User: The target is a restriction endonuclease from Acinetobacter, possibly a single domain of it.

Target sequence: MSDTPTVWGVHMGVHVGTEPVEKNYIGIGWSELGDLSQIDADREAFKFALQAKQPDSSMPSIRTQVATIYRFMHVVKTGDYVVYPCKSDRLVYIGIISGDYERANSEDEDPYLNRRPVTWLTPNGVPRNNFSQVALYEIGAYITLFEIKKTAGDFLNAVGIEYQATINKDPIVELQEQELEQEEIPDDETVTKVINESAKYSTEDFIIRRLHR

Starting minibinder sequence: MELSPEEAELALKGARKFSEAGLIVDSSFGDMSDEEIIAKIRESPEGSLEAFMYKALQQFDSFEDYKEFVND

The predicted pose of the binder on its target:
Amino acid sequence: MSDTPTVWGVHMGVHVGTEPVEKNYIGIGWSELGDLSQIDADREAFKFALQAKQPDSSMPSIRTQVATIYRFMHVVKTGDYVVYPCKSDRLVYIGIISGDYERANSEDEDPYLNRRPVTWLTPNGVPRNNFSQVALYEIGAYITLFEIKKTAGDFLNAVGIEYQATINKDPIVELQEQELEQEEIPDDETVTKVINESAKYSTEDFIIRRLHR
Amino acid sequence: MELSPEEAELALKGARKFSEAGLIVDSSFGDMSDEEIIAKIRESPEGSLEAFMYKALQQFDSFEDYKEFVND
């Protein structure tokens, strides 16, 4: 991970359609914060700024929103990849983050003034049926900004880029992933839980595990 | 695999809270019934309440942080 670009997933509203592809950007909301570059590169600075704009929001809500905003600003790097699943045409667009944060000029009601420039590798889009079910699962959650980890290579292979997730993965997680991908196990509930229990899903293990009575 | 009733409740609370916080695109889940939320999630390719909860949990450092957020 430290020596390889990160692959990010981004969702934007359906009304935006292909404009991000046509105008070479991805964006997030939070326009009420103004120009995000005026906020120090520090999570506490973003928290204080957001609290001032959302005085009725709880601290757990503020922290969760700030995590997304801060990632967009300071964790997403030039040279990272982005995957934009476009709902309006049902295509997947894949690009490279090409620069630092830009604040777009205000337009009436545009929610996506906070932008990163993107060079799109797939300006005509990639049909979703070109991707495995596992890859589509990873991008299916509607969440604004997220890291694509397990299936990052699937998306980059679609644009002819060999990507090895050679990152500092826990070897146990890698073995479990290989076992599930190569085994013929008819009970997919059991298989899914084995894949995800040991390292990758420490915060998620309660969802998949069934409590014994 | 389906979620237990308790897990499904937490997932649905999460969907509403993510939506209220602006972390979910195109959906105002706070005004929807549980059935409407599930139907909306399933409109995406391969969408399910389980898939949503997996990705939502990854936004937090711990399950306790998730619970604090969704029960807030």

All structures and binding effects here are computed rather than measured.

Evaluate the effect of Pro45Glu on the binder's affinity for the target.

Advisor: Predicted affinity increases. Pro45, in a binder loop, rests against the target's Arg128, whereas glutamate forms a salt bridge with the target's Arg90. An acidic side chain probably suits this basic patch, even though binder Lys55 loses contact with target Ile143. This variant becomes the template for further substitutions.

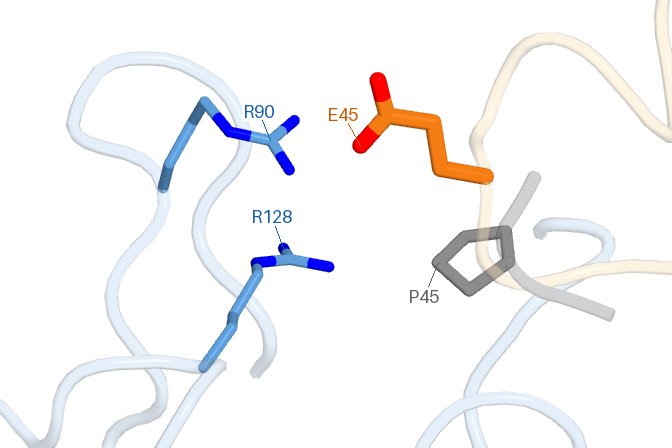
Pro45Glu is shown with the old side chain in gray, the new one in orange, and target Arg90 and Arg128 in blue. The close-ups each come from a single predicted structure, whose polar contacts are dashed; the text counts only contacts that most of the models share.

User: In which direction do Gly22Gln and Phe69Tyr together push binding?

Advisor: Sharply downward, in the prediction. Loop residue Gly22 only grazes target Thr144, while glutamine hydrogen-bonds to the target's Glu32 and Trp30 backbone. In helix 4, Tyr69 keeps phenylalanine's contacts with target Pro60, Ser61 and Thr64. The binder shifts, and its Phe18, Val25 and Asp26 lose packing, which may outweigh the new bonds. Neither substitution can be blamed alone, and the template stays.

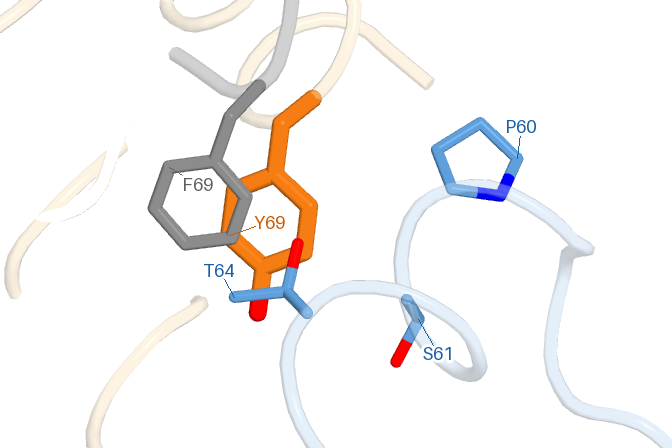
Phe69Tyr is shown with target Pro60, Ser61 and Thr64.

User: Is binding preserved in the variant with Ser28Glu, Ser44Asn, Ala51Met and Tyr66Phe?

Advisor: Preserved and improved, as modelled. In helix 3, Met51 keeps alanine's contact with target Tyr137 and extends to Glu138. Binder position 44 trades packing against target Tyr142 for a faint touch on Arg90, and binder Glu46 leaves target Leu136. Positions 28 and 66 have no stable contact before or after. Methionine's reach may help, but its effect isn't isolated. All four substitutions enter the template.

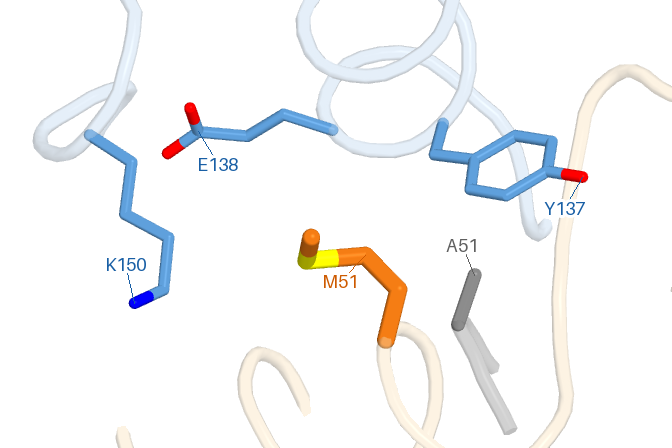
Ala51Met is shown with target Tyr137, Glu138 and Lys150.

User: What would you expect if Glu6Ile were applied to the binder?

Advisor: Expect roughly unchanged binding. Glu6, in helix 1, has no lasting partner on the target. Isoleucine meets target Thr203, and binder Met51 picks up target Lys150, but the added packing brings no evident benefit. The template keeps Glu6.

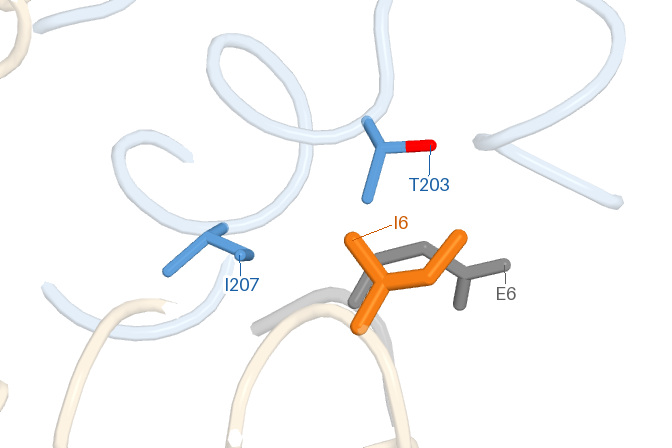
Glu6Ile is shown with target Thr203 and Ile207.

User: Evaluate the effect of Gln59Val on affinity.

Advisor: There is no discernible effect on predicted affinity. Gln59, in helix 3, hydrogen-bonds to target Arg71, while valine simply lies against it. Binder Phe18, Leu23 and Met51 gain packing and Ser48 loses some, so nonpolar contact may offset the missing bond. Gln59 stays.

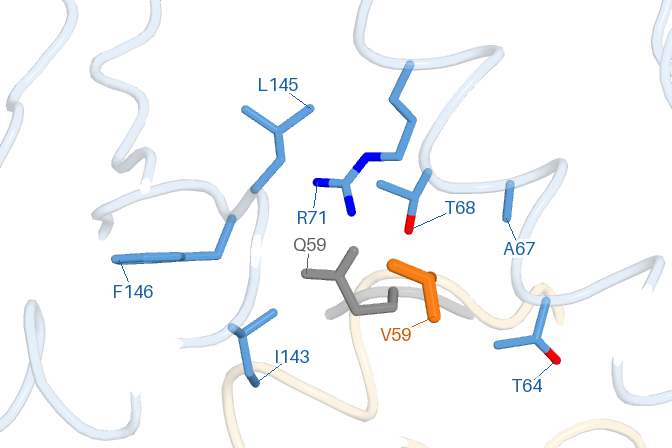
Gln59Val is shown with target Arg71 and neighbours including Thr64, Thr68 and Phe146.

User: In which direction does Val25Ala push binding?

Advisor: Nowhere; predicted binding stays put. Alanine loses this loop position's contact with target Thr144 but still touches His11 and Met12 and pairs backbone to backbone with Tyr142. The binder shifts, and its Ile24 meets target Tyr142. The backbone bond needs no particular side chain, which may explain the tolerance. The template keeps Val25.

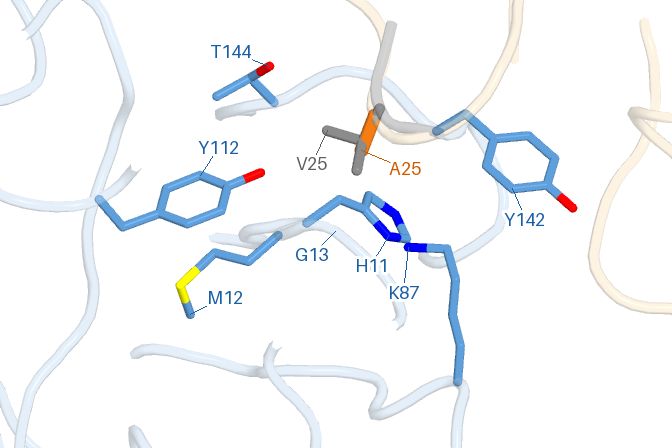
Val25Ala is shown with target residues including His11, Met12, Tyr142 and Thr144.

User: Is binding preserved with Gln58Ser and Asp72Asn?

Advisor: No, it's predicted to be greatly reduced. Gln58, in helix 3, lies against target Glu147 and hydrogen-bonds to its backbone, and serine seems too short to do either. At the binder's C-terminus, Asn72 still touches target Pro60 but lacks aspartate's hydrogen bond to Ser58. The binder also moves, rearranging contacts around its Glu45 and Glu46. Either substitution could be responsible, and neither is kept.

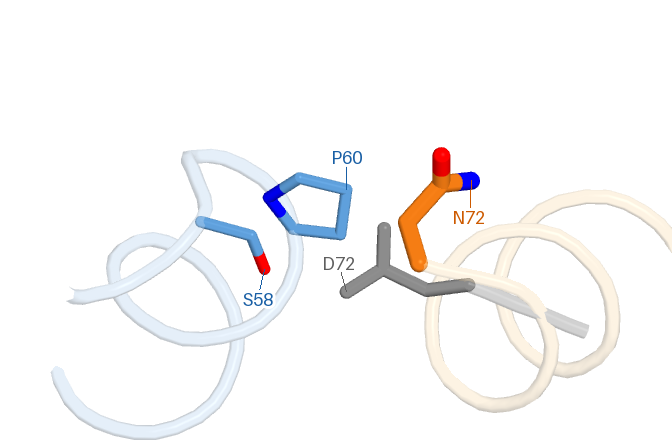
Asp72Asn is shown with target Ser58 and Pro60.

User: What would you expect from Glu45Thr?

Advisor: Expect much weaker binding, likely. In the current template, Glu45 hydrogen-bonds through its backbone to target Gln133, whereas threonine merely brushes target Leu136 and Gly140. Binder Lys40 gains a bond to target Tyr142, but binder Glu46, Ser48 and Gln58 all lose packing. A short, branched, neutral residue may seat this loop less well beside the basic patch. Glu45 stays.

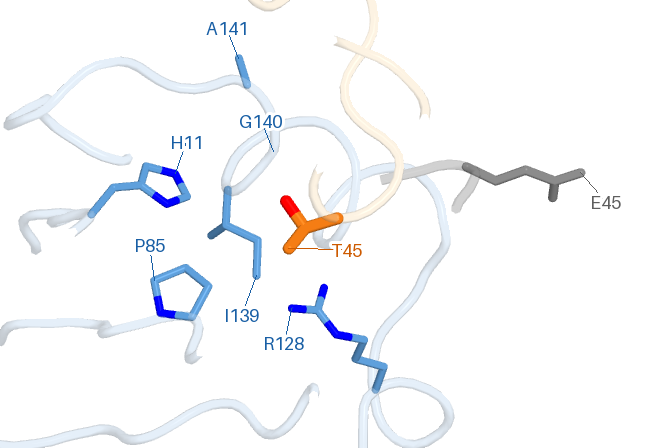
Glu45Thr is shown with the old binder overlaid on the new pose, near target Arg128, Ile139 and Gly140.

User: Evaluate the effect of Glu46Ala on affinity.

Advisor: Predicted affinity decreases. In this template, it is loop residue Glu46 that forms salt bridges with target Arg90 and Arg128. Alanine instead makes backbone hydrogen bonds with target Gly140 and Ala141, which apparently cannot replace the charge pairing. The substitution is dropped.

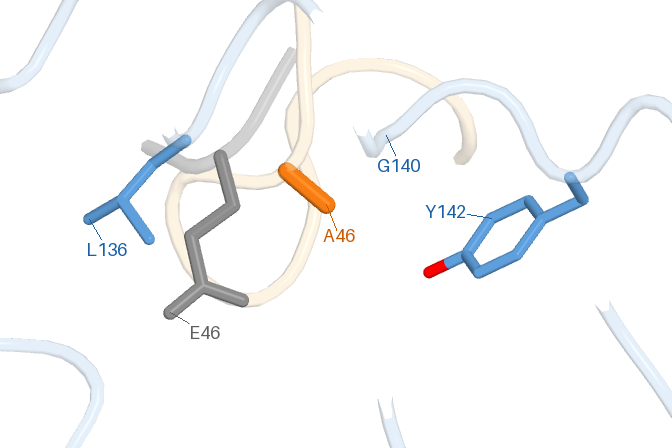
Glu46Ala is shown with the old binder overlaid on the new pose, near target Leu136, Gly140 and Tyr142.

User: In which direction do Ala8Arg, Val25Thr, Glu45Gly and Lys55Gln push binding?

Advisor: Downward, according to the prediction. Position 8 makes no consistent contact either way. Thr25 keeps its backbone pairing with target Tyr142 and exchanges contact with Thr144 for a hydrogen bond to Lys87. The backbone at position 45 switches from target Gln133 to Tyr142. Gln55 still touches target Phe146 but loses lysine's bonds to the Glu138 and Gly140 backbones. The binder shifts, and its Glu46 loses the salt bridge to target Arg128. These polar losses may matter, but no single cause is isolated. The template is unchanged.

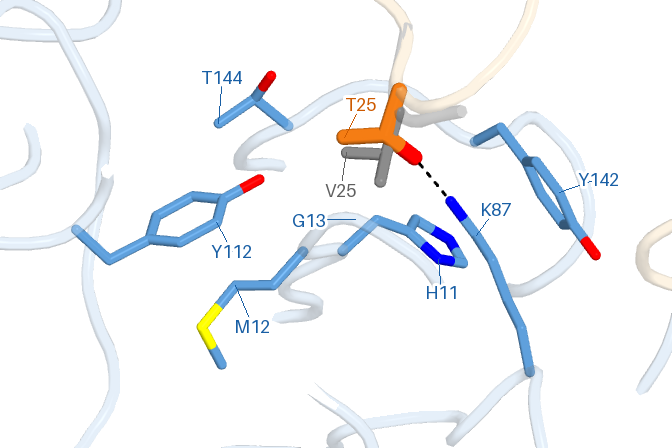
Val25Thr is shown with target residues including His11, Met12, Lys87 and Tyr142.

User: Is binding preserved in the Glu2Leu variant?

Advisor: Yes, essentially preserved in the prediction. Glu2, at the binder's N-terminal end, has no regular target contact, and leucine only skims target Arg209. The pose changes somewhat, but this position seems peripheral. Glu2 stays.

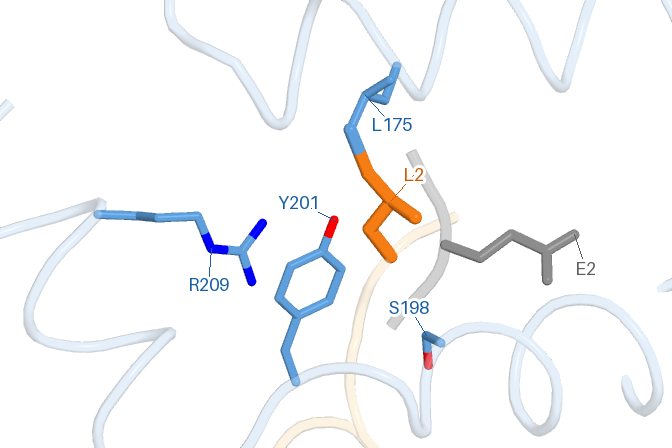
Glu2Leu is shown with the old binder overlaid on the new pose, near target Leu175, Ser198, Tyr201 and Arg209.

User: What would you expect from Glu2Tyr, Ala21Leu, Gln58Phe and Phe60Trp together?

Advisor: Expect far weaker binding, likely. In the template, binder Ala21 touches target Gln65, binder Gln58 bonds to target Glu147, and binder Phe60 meets target Thr64, while Glu2 has no stable partner. The variant cannot be placed reliably, so its contacts are unknown. Crowding by the larger side chains is only a possibility. None is carried forward.

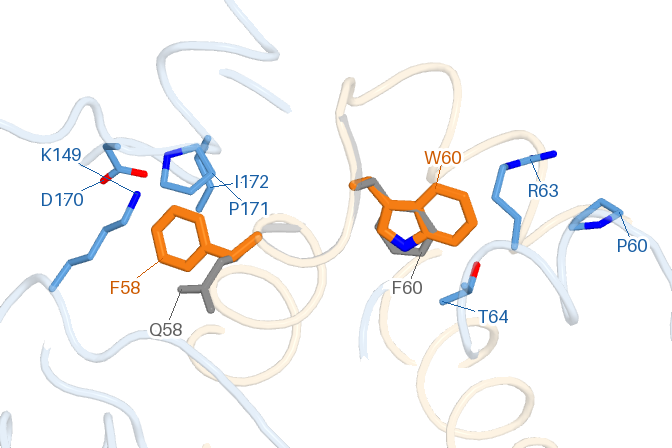
Gln58Phe and Phe60Trp are shown with the variant overlaid on the template's pose, near target Pro60, Arg63, Thr64 and Lys149.

User: Evaluate the effect of Glu43Pro with Asp61Gln.

Advisor: Computed affinity decreases. Loop residue Glu43 hydrogen-bonds to target Tyr142, whereas proline only leans on it. Position 61 has no persistent contact in either form. Binder Ile41 gains target Ala141, but binder Glu45 loses its bond to target Gln133. Proline may constrain the loop unfavorably, though Asp61Gln could contribute. Both are dropped.

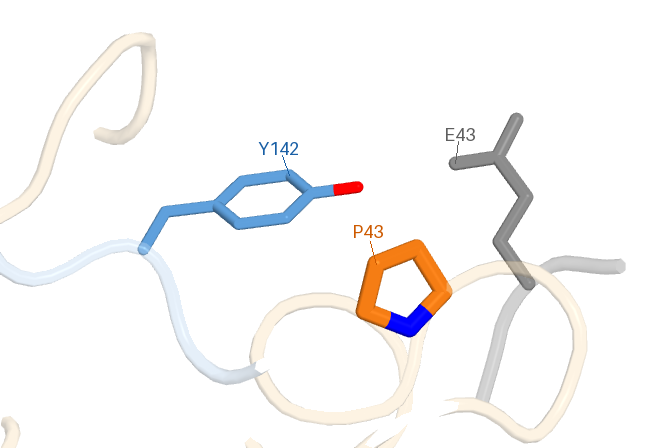
Glu43Pro is shown with target Tyr142.

User: In which direction does Lys55Gly push binding?

Advisor: Downward, as modelled. From helix 3, Lys55 lies along target Glu138 and Phe146 and hydrogen-bonds to the target backbone at Glu138 and Gly140. Glycine hardly reaches target Ile143, and the binder shifts. Losing the long, positively charged side chain probably costs both packing and polar contact, and glycine may also loosen the helix. Lys55 stays.

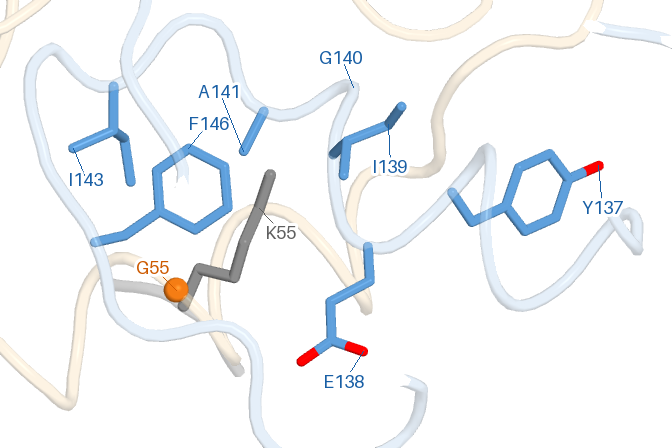
Lys55Gly is shown with target residues including Glu138, Gly140, Ile143 and Phe146.

User: Is binding preserved in the Glu46Trp variant?

Advisor: No, predicted binding is reduced. Tryptophan spreads over target Pro85, Arg128, Ile139 and Gly140 but gives up the salt bridges to Arg90 and Arg128. The binder moves, and its Ser48 and Gln58 lose packing. Together with Glu46Ala, this suggests that charge matters more than bulk here. The template keeps Glu46.

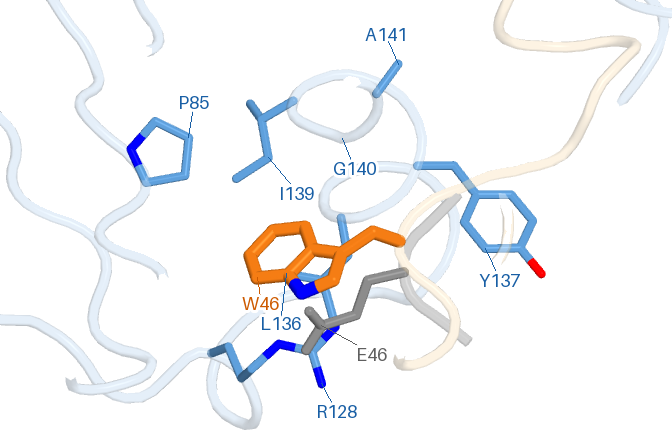
Glu46Trp is shown with target residues including Pro85, Arg128, Ile139 and Gly140.

User: What would you expect from Ser27Pro with Met53Leu?

Advisor: Expect stronger binding, probably. Loop residue Ser27 has no stable contact, while proline sits against target Tyr142. Binder Ile24 and Phe29 also gather on that tyrosine, and the backbone of binder Lys40 hydrogen-bonds to it. Binder Glu46 loses some packing, and binder Lys55 loses its bonds to the target backbone at Glu138 and Gly140. Position 53, in helix 3, has no steady partner in either design. Proline may organize the loop around the tyrosine, though Leu53 could help indirectly. Both enter the template.

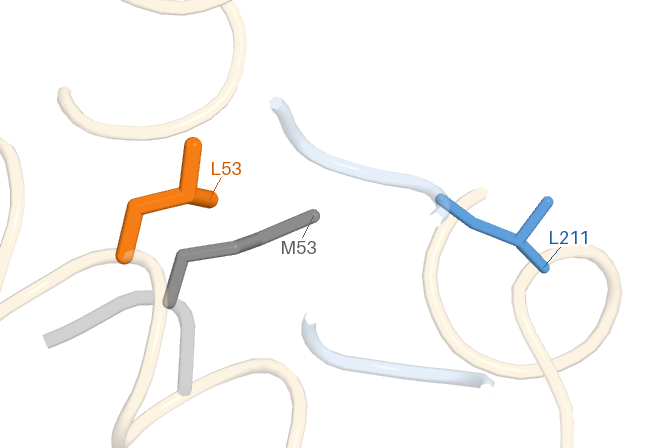
Met53Leu is shown with target Leu211.

User: Which design is best overall, and what does this target want from a binder?

Advisor: The best design carries Ser27Pro, Ser28Glu, Ser44Asn, Pro45Glu, Ala51Met, Met53Leu and Tyr66Phe. It is predicted to bind far better than the start, with a confidently modelled interface.

Final sequence: MELSPEEAELALKGARKFSEAGLIVDPEFGDMSDEEIIAKIRENEEGSLEMFLYKALQQFDSFEDFKEFVND

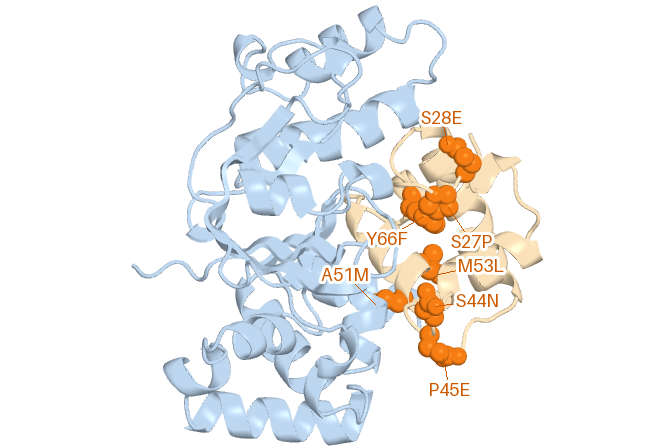
The final complex is shown with the target in pale blue, the binder in pale orange, and side chains that differ from the start as orange spheres.

The predictions favor nonpolar side chains around the target's Tyr142 and Ile143, supplied by binder Phe18, Ile24, Pro27, Phe29 and Phe52. Binder Leu23 and Val25 add backbone pairing with target Thr144 and Tyr142, and position 25 tolerates alanine.

They also favor glutamate at binder positions 45 and 46, near target Arg90 and Arg128, and lysine at 55, which ends up salt-bridged to target Glu138 while binder Met51 packs alongside. Binder Gln58 and Asp72 look worth keeping for their hydrogen bonds, as does Phe69 for its packing, though these were changed only in combinations.

The predictions argue against removing the charge at 45 or 46, stripping the side chain from 55, or enlarging several interface residues at once. Hydrophobic substitutions at binder positions 2, 6 and 59 offer no clear gain.